The target was an HD domain-containing protein from Chloroflexota.

Target sequence: MLSEAEFALFLRFDRGERWHSYRVMRTLQEAGHGRLELLKAALLHDVGKTQSPLSVWDRSLIVVVKKLLPGKTAVWGNHTQPGWKRPFVVKAQHPEWGAQLAAAAGSSDLVVNLIRRHQDNLTAEDTSEEDELLHLLQWADDKN

Starting antibody Fv, with VH and VL each numbered sequentially: VH: EVTLKESGPALVKPTQTLTLTCTFSGFSLSSNTLEAGWIRQPPGKALEWLANIVVSDGKFYNPSLKNRLTISKDTSKNQVVLTMTNMDPVDTATYYCARIWFLAIAVWGQGTMVTVSS VL: DIQMTQSPSSLSASVGDRVTITCLASEDVDNDLAWYQQKPGKAPKLLIYAADKLYSGVPSRFSGSGSGTDYTLTISSLQPEDFATYYCQQYDKVPRTFGGGTKVEIK

All structures and outcomes here were computed rather than measured, with each effect judged at the predicted interface.

After the first mutation, VH E35L, the binder was predicted to hold the target far more loosely than the starting design, which remained the reference. In CDR-H1, Glu35 had made a hydrogen bond to target His33. Leucine cannot supply that bond, which may be why the variant could not be placed reliably on the target.

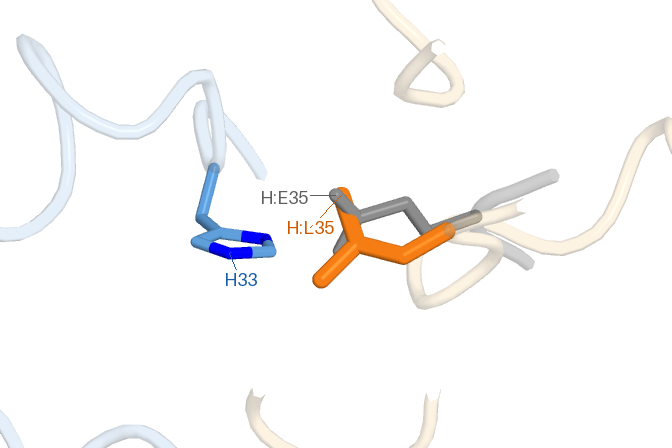
VH E35L is shown with target His33, the old side chain in gray, the new one in orange and the target in blue. These views use one predicted model apiece and draw its polar contacts as dashes; some don't hold up in repeat predictions, and the text doesn't count them.

VH N32K and W101F together made predicted binding far weaker and were dropped. Asn32 in CDR-H1 had rested against target Arg35, and Trp101 in CDR-H3 against target Ala124, Glu132 and His135. No convincing complex emerged. Charge repulsion from Arg35 and the loss of the larger ring were both plausible causes, and this step could not separate them.

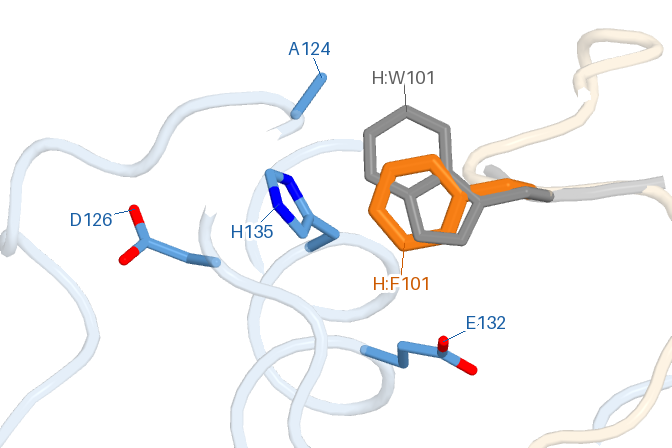
VH W101F is shown with target Ala124, Asp126, Glu132 and His135.

With VH F102H built in, the binder was expected to be a much looser partner, so the reference stood. Phe102 in CDR-H3 had lain against His135, Leu136 and Trp139 on a target helix. Histidine gave no dependable binding mode, perhaps because its polar ring suited this largely hydrophobic patch poorly.

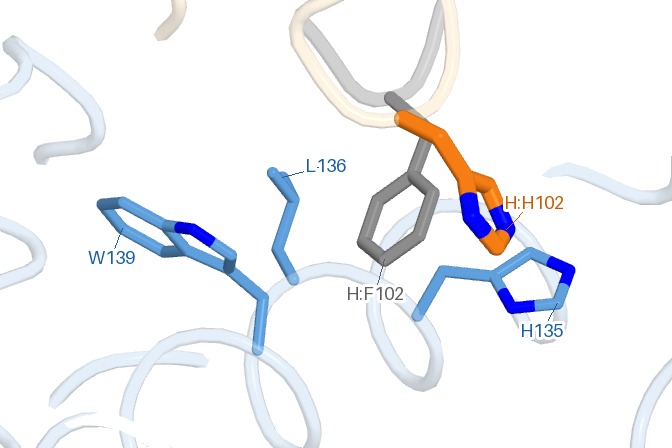
VH F102H is shown with target His135, Leu136 and Trp139.

Against the reference, VH N32W was predicted to leave binding about the same. Tryptophan preserved the contact with target Arg35 and also reached Glu129, but the added surface brought no clear benefit, and the mutation was not carried into the next step.

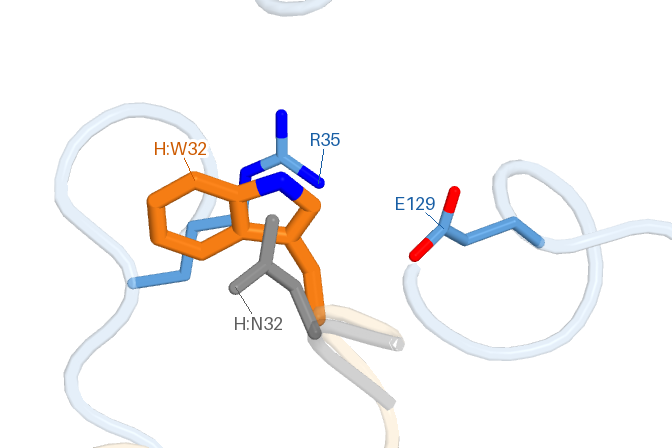
VH N32W is shown with target Arg35 and Glu129.

After VH S31R, the modelled binder held the target more tightly and became the new reference. Ser31 in CDR-H1 had made no lasting contact. Arginine hydrogen-bonded to the target backbone at loop residues Thr127 and Ser128, lay against Glu129 and formed a salt bridge with Glu132. Its length and positive charge seemed well matched to this acidic stretch.

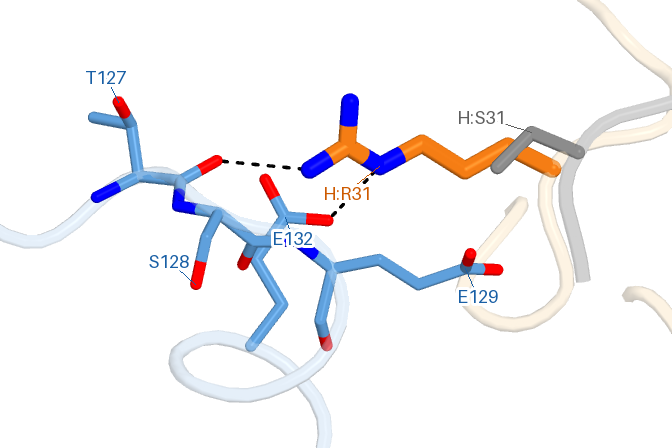
VH S31R is shown with target Thr127, Ser128, Glu129 and Glu132.

VH R31Y made computed binding weaker, and arginine stayed. Tyrosine still touched target Glu129 but gave up the salt bridge and the backbone hydrogen bonds. VH Leu103 gained contact with target Leu136, while VH Asn32, Thr33 and Ser56 lost interactions with target Glu129, Glu132 and Gly32, respectively. The cost may therefore have been spread beyond the mutated position.

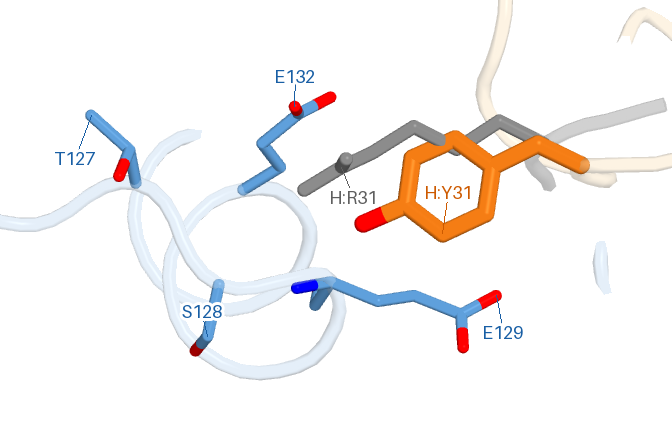
VH R31Y is shown with target Thr127, Ser128, Glu129 and Glu132.

Engineering in VH F102V gave the target a tighter predicted partner, and this variant became the reference. Phenylalanine had been touching target His135 and Trp139, whereas valine touched only His135. VL Tyr49 also lost its hydrogen bond and close contact with target Ala124. These losses did not explain the gain, although a compact hydrophobic side chain may have fitted more easily against the helix.

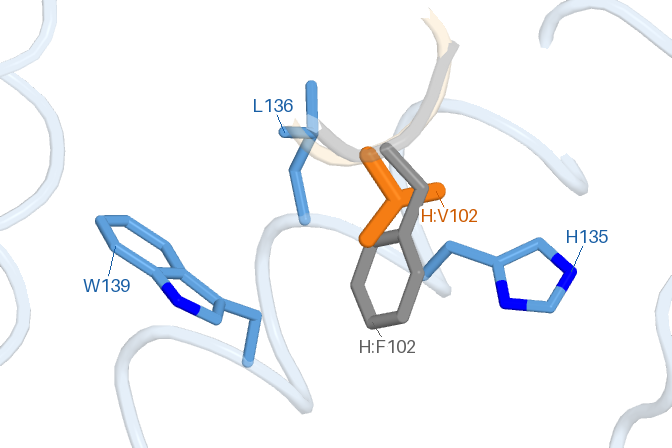
VH F102V is shown with target His135, Leu136 and Trp139.

Relative to that reference, VL Y49T was predicted to give a far poorer binder and was set aside. This framework tyrosine had only grazed target Thr123 and Ala124. Threonine made no persistent contact, while VH Val102 picked up target Trp139. Such small changes hardly accounted for the penalty; possibly the ring had been supporting the neighbouring binding loops.

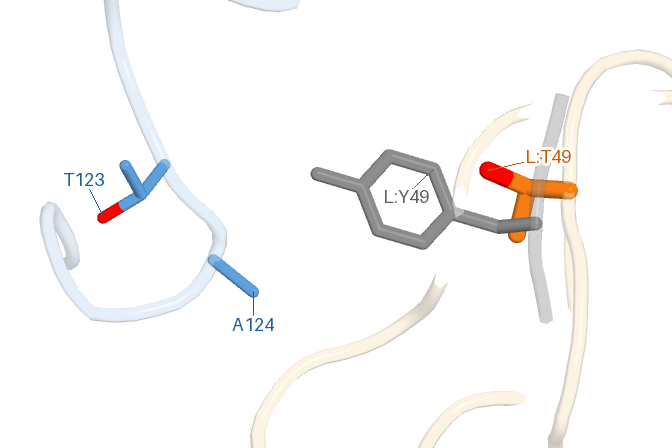
VL Y49T is shown with target Thr123 and Ala124.

After VH V102K, the predicted hold on the target was far looser, so valine was retained. Valine had sat against target His135, but with lysine no trustworthy complex was obtained. Together with the histidine result, this suggested that the site tolerated polar or charged groups poorly.

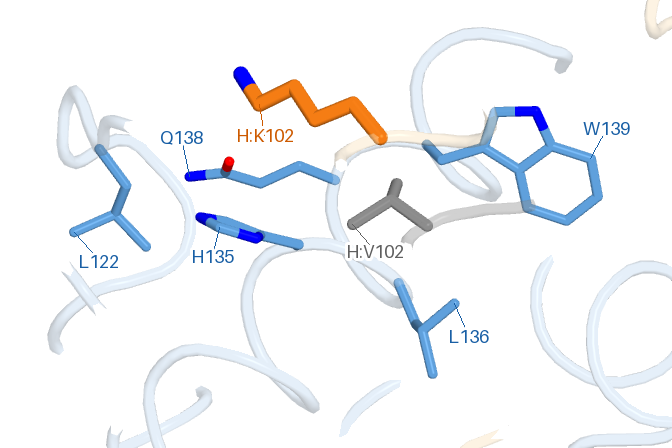
VH V102K is shown with target Leu122, His135, Leu136, Gln138 and Trp139.

VH R31Y, tried again with VH Val102 now present, made little difference to predicted binding, and the reference kept arginine. Tyrosine again lacked the salt bridge and the bonds to the target loop. This time it both touched target Glu129 and hydrogen-bonded to its backbone, and VL Tyr49 regained contact with target Ala124. Those additions may have offset the losses in this background.

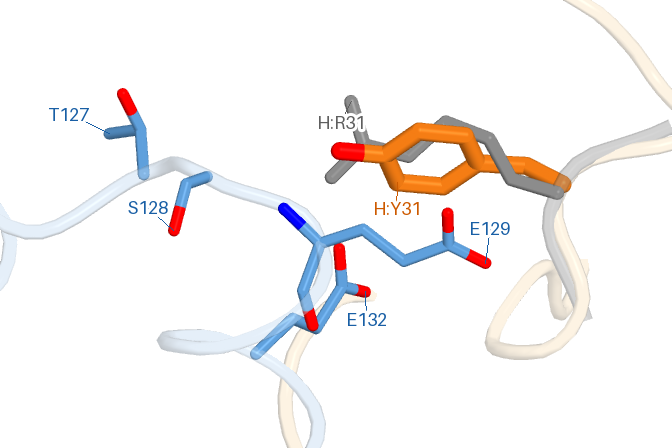
VH R31Y is shown in the Val102 background with target Thr127, Ser128, Glu129 and Glu132.

With VL D30P and D32Y introduced together, the binder was expected to be a looser partner, and neither was kept. Both CDR-L1 aspartates had formed salt bridges with target Lys143, and Asp32 had also hydrogen-bonded to target Trp139. Proline made no stable contact, while tyrosine leaned on Trp139 and Lys143. VL Asp92 gained a backbone hydrogen bond with that lysine, and VH Arg31 lost its bond to target Ser128. Lost charge pairing was a likely cause, though neither mutation was tested alone.

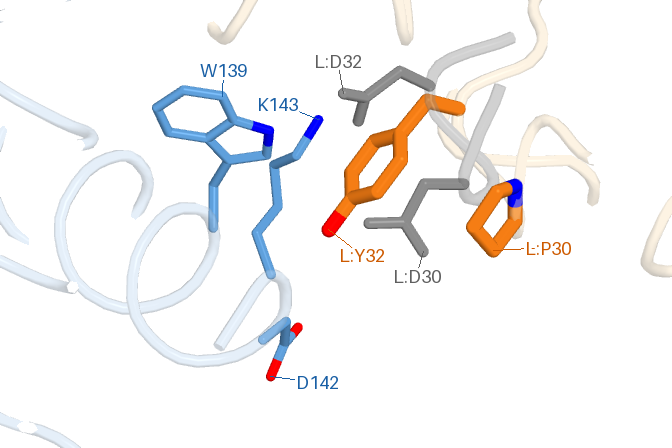
VL D30P and D32Y are shown with target Trp139, Asp142 and Lys143.

Compared with the reference, VH R31T was predicted to leave affinity essentially unchanged, and it was not adopted. Threonine merely brushed target Glu129, with none of the arginine's hydrogen bonds or its salt bridge. Those interactions apparently mattered less in this background than the earlier gain had implied.

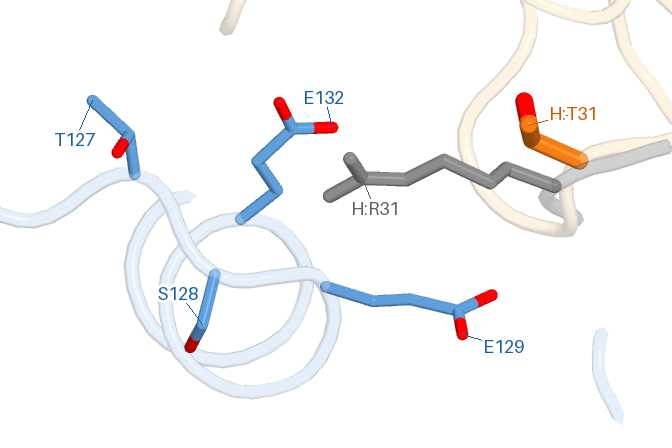
VH R31T is shown with target Thr127, Ser128, Glu129 and Glu132.

After VH F27D, the modelled binder held on about as tightly as the reference, which was retained. Phe27 in CDR-H1 had only skimmed target Glu132, and aspartate made no consistent contact. Backbone hydrogen bonds linking VH Arg31 to target Thr127 and Ser128, and VH Asn32 to target Glu129, disappeared, again suggesting that they were dispensable here.

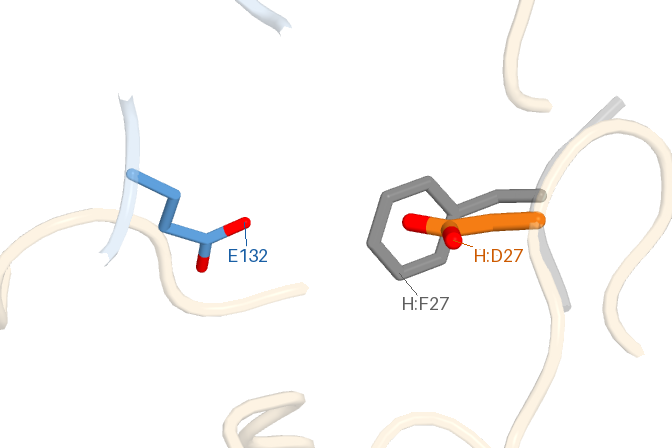
VH F27D is shown with target Glu132.

VH N32W and L34M together made predicted binding stronger, and both entered the reference. Like asparagine, Trp32 contacted target Arg35 and made a backbone hydrogen bond with Glu129, but it also lay against Leu110, Glu129 and Leu133. VH residue 34 had no sustained target contact before or after. VH Arg31, VH Thr33 and VL Asp32 gained packing against target Glu132, Leu136 and Lys143, respectively, while some interactions with target Gly32, His33 and Ser128 lapsed. Covering the target leucines was an attractive explanation, but N32W alone had been neutral in the starting design, so Met34 or the intervening mutations may have contributed.

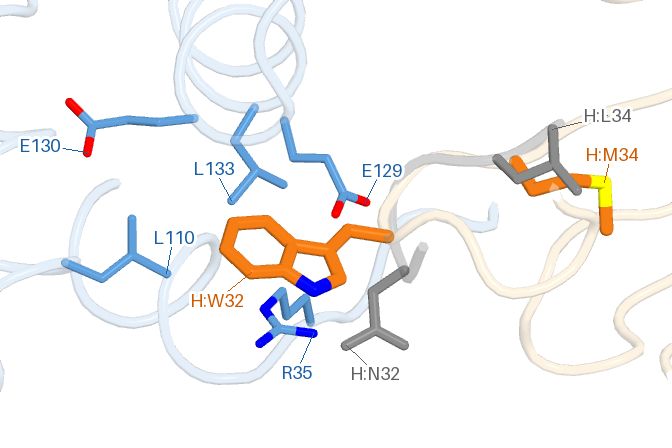
VH N32W and L34M are shown with target Arg35, Leu110, Glu129, Glu130 and Leu133.

Putting VH W32Y into this binder left the target with a looser predicted partner, so tryptophan stayed. Tyrosine retained the contact with target Arg35 and the backbone hydrogen bond, but no longer packed against Leu110, Glu129 or Leu133, and the surrounding contact changes of the previous step reversed. Since VH Met34 was still present, the larger indole ring appeared to matter in this setting.

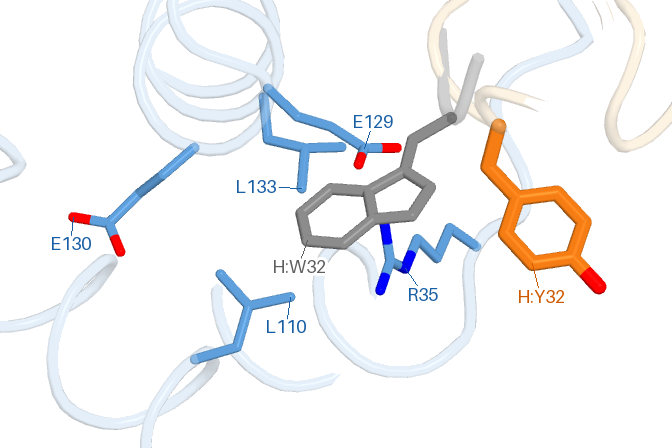
VH W32Y is shown with target Arg35, Leu110, Glu129, Glu130 and Leu133.

Against the reference, VH V54I with L103T was predicted to yield a much poorer binder, and the pair was discarded. Residue 54 in CDR-H2 still met target Gly32, and residue 103 in CDR-H3 still met target Trp139. Only the packing of VH Arg31 against target Glu132 was lost, too little to explain the result. Crowding by isoleucine or the polarity of threonine could have been responsible.

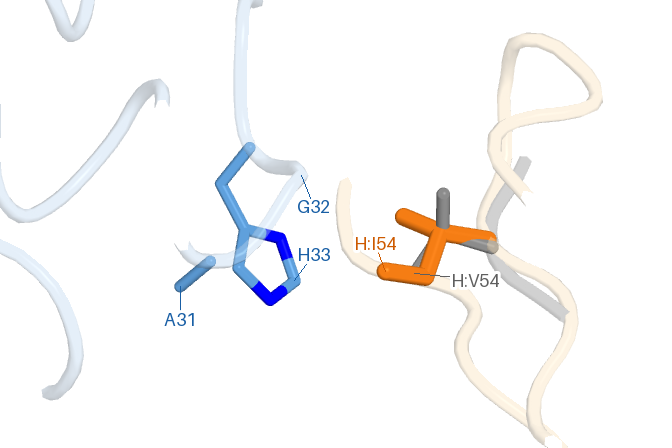
VH V54I is shown with target Ala31, Gly32 and His33.

The best design overall carried VH S31R, N32W, L34M and F102V. Its interface was modelled with confidence, and it was predicted to bind far better than the starting design.

Final sequence: VH: EVTLKESGPALVKPTQTLTLTCTFSGFSLSRWTMEAGWIRQPPGKALEWLANIVVSDGKFYNPSLKNRLTISKDTSKNQVVLTMTNMDPVDTATYYCARIWVLAIAVWGQGTMVTVSS VL: DIQMTQSPSSLSASVGDRVTITCLASEDVDNDLAWYQQKPGKAPKLLIYAADKLYSGVPSRFSGSGSGTDYTLTISSLQPEDFATYYCQQYDKVPRTFGGGTKVEIK

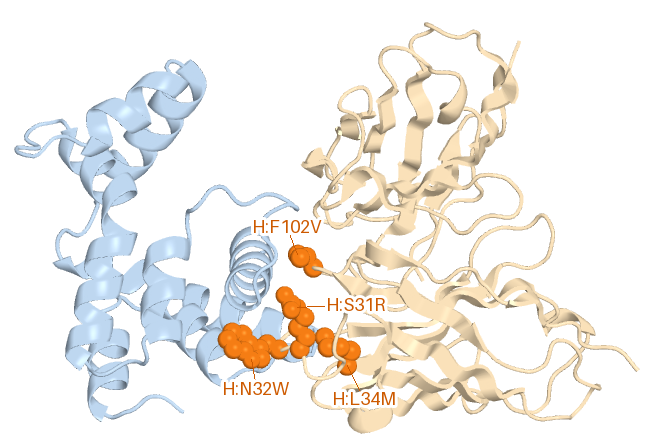
The whole final complex is shown with the target in pale blue, the binder in pale orange and the side chains that differ from the start as orange spheres.

Taken together, the predictions favored a binder that covered the target helix from Glu129 to Lys143 with hydrophobic side chains and paired its charges. VH 102 did best with a compact nonpolar valine against target His135, flanked by VH Trp101 and Leu103, although those neighbours were changed only in double mutants. VH 32 did best with tryptophan reaching target Leu110 and Leu133, in the company of VH Met34. Target Glu132 was paired with VH Arg99, which was never varied, and VH Arg31, which helped at first but could be exchanged for tyrosine or threonine once Val102 was present.

Around that core, the predictions favored keeping VH Glu35 as a hydrogen-bond partner for target His33, the acidic VL Asp30 and Asp32 alongside Asp92 at target Lys143, and tyrosine at VL 49 despite its light contact. They argued against histidine or lysine at VH 102, leucine at VH 35, shrinking VH Trp32 to tyrosine, replacing both CDR-L1 aspartates, and the VH pairs N32K with W101F and V54I with L103T.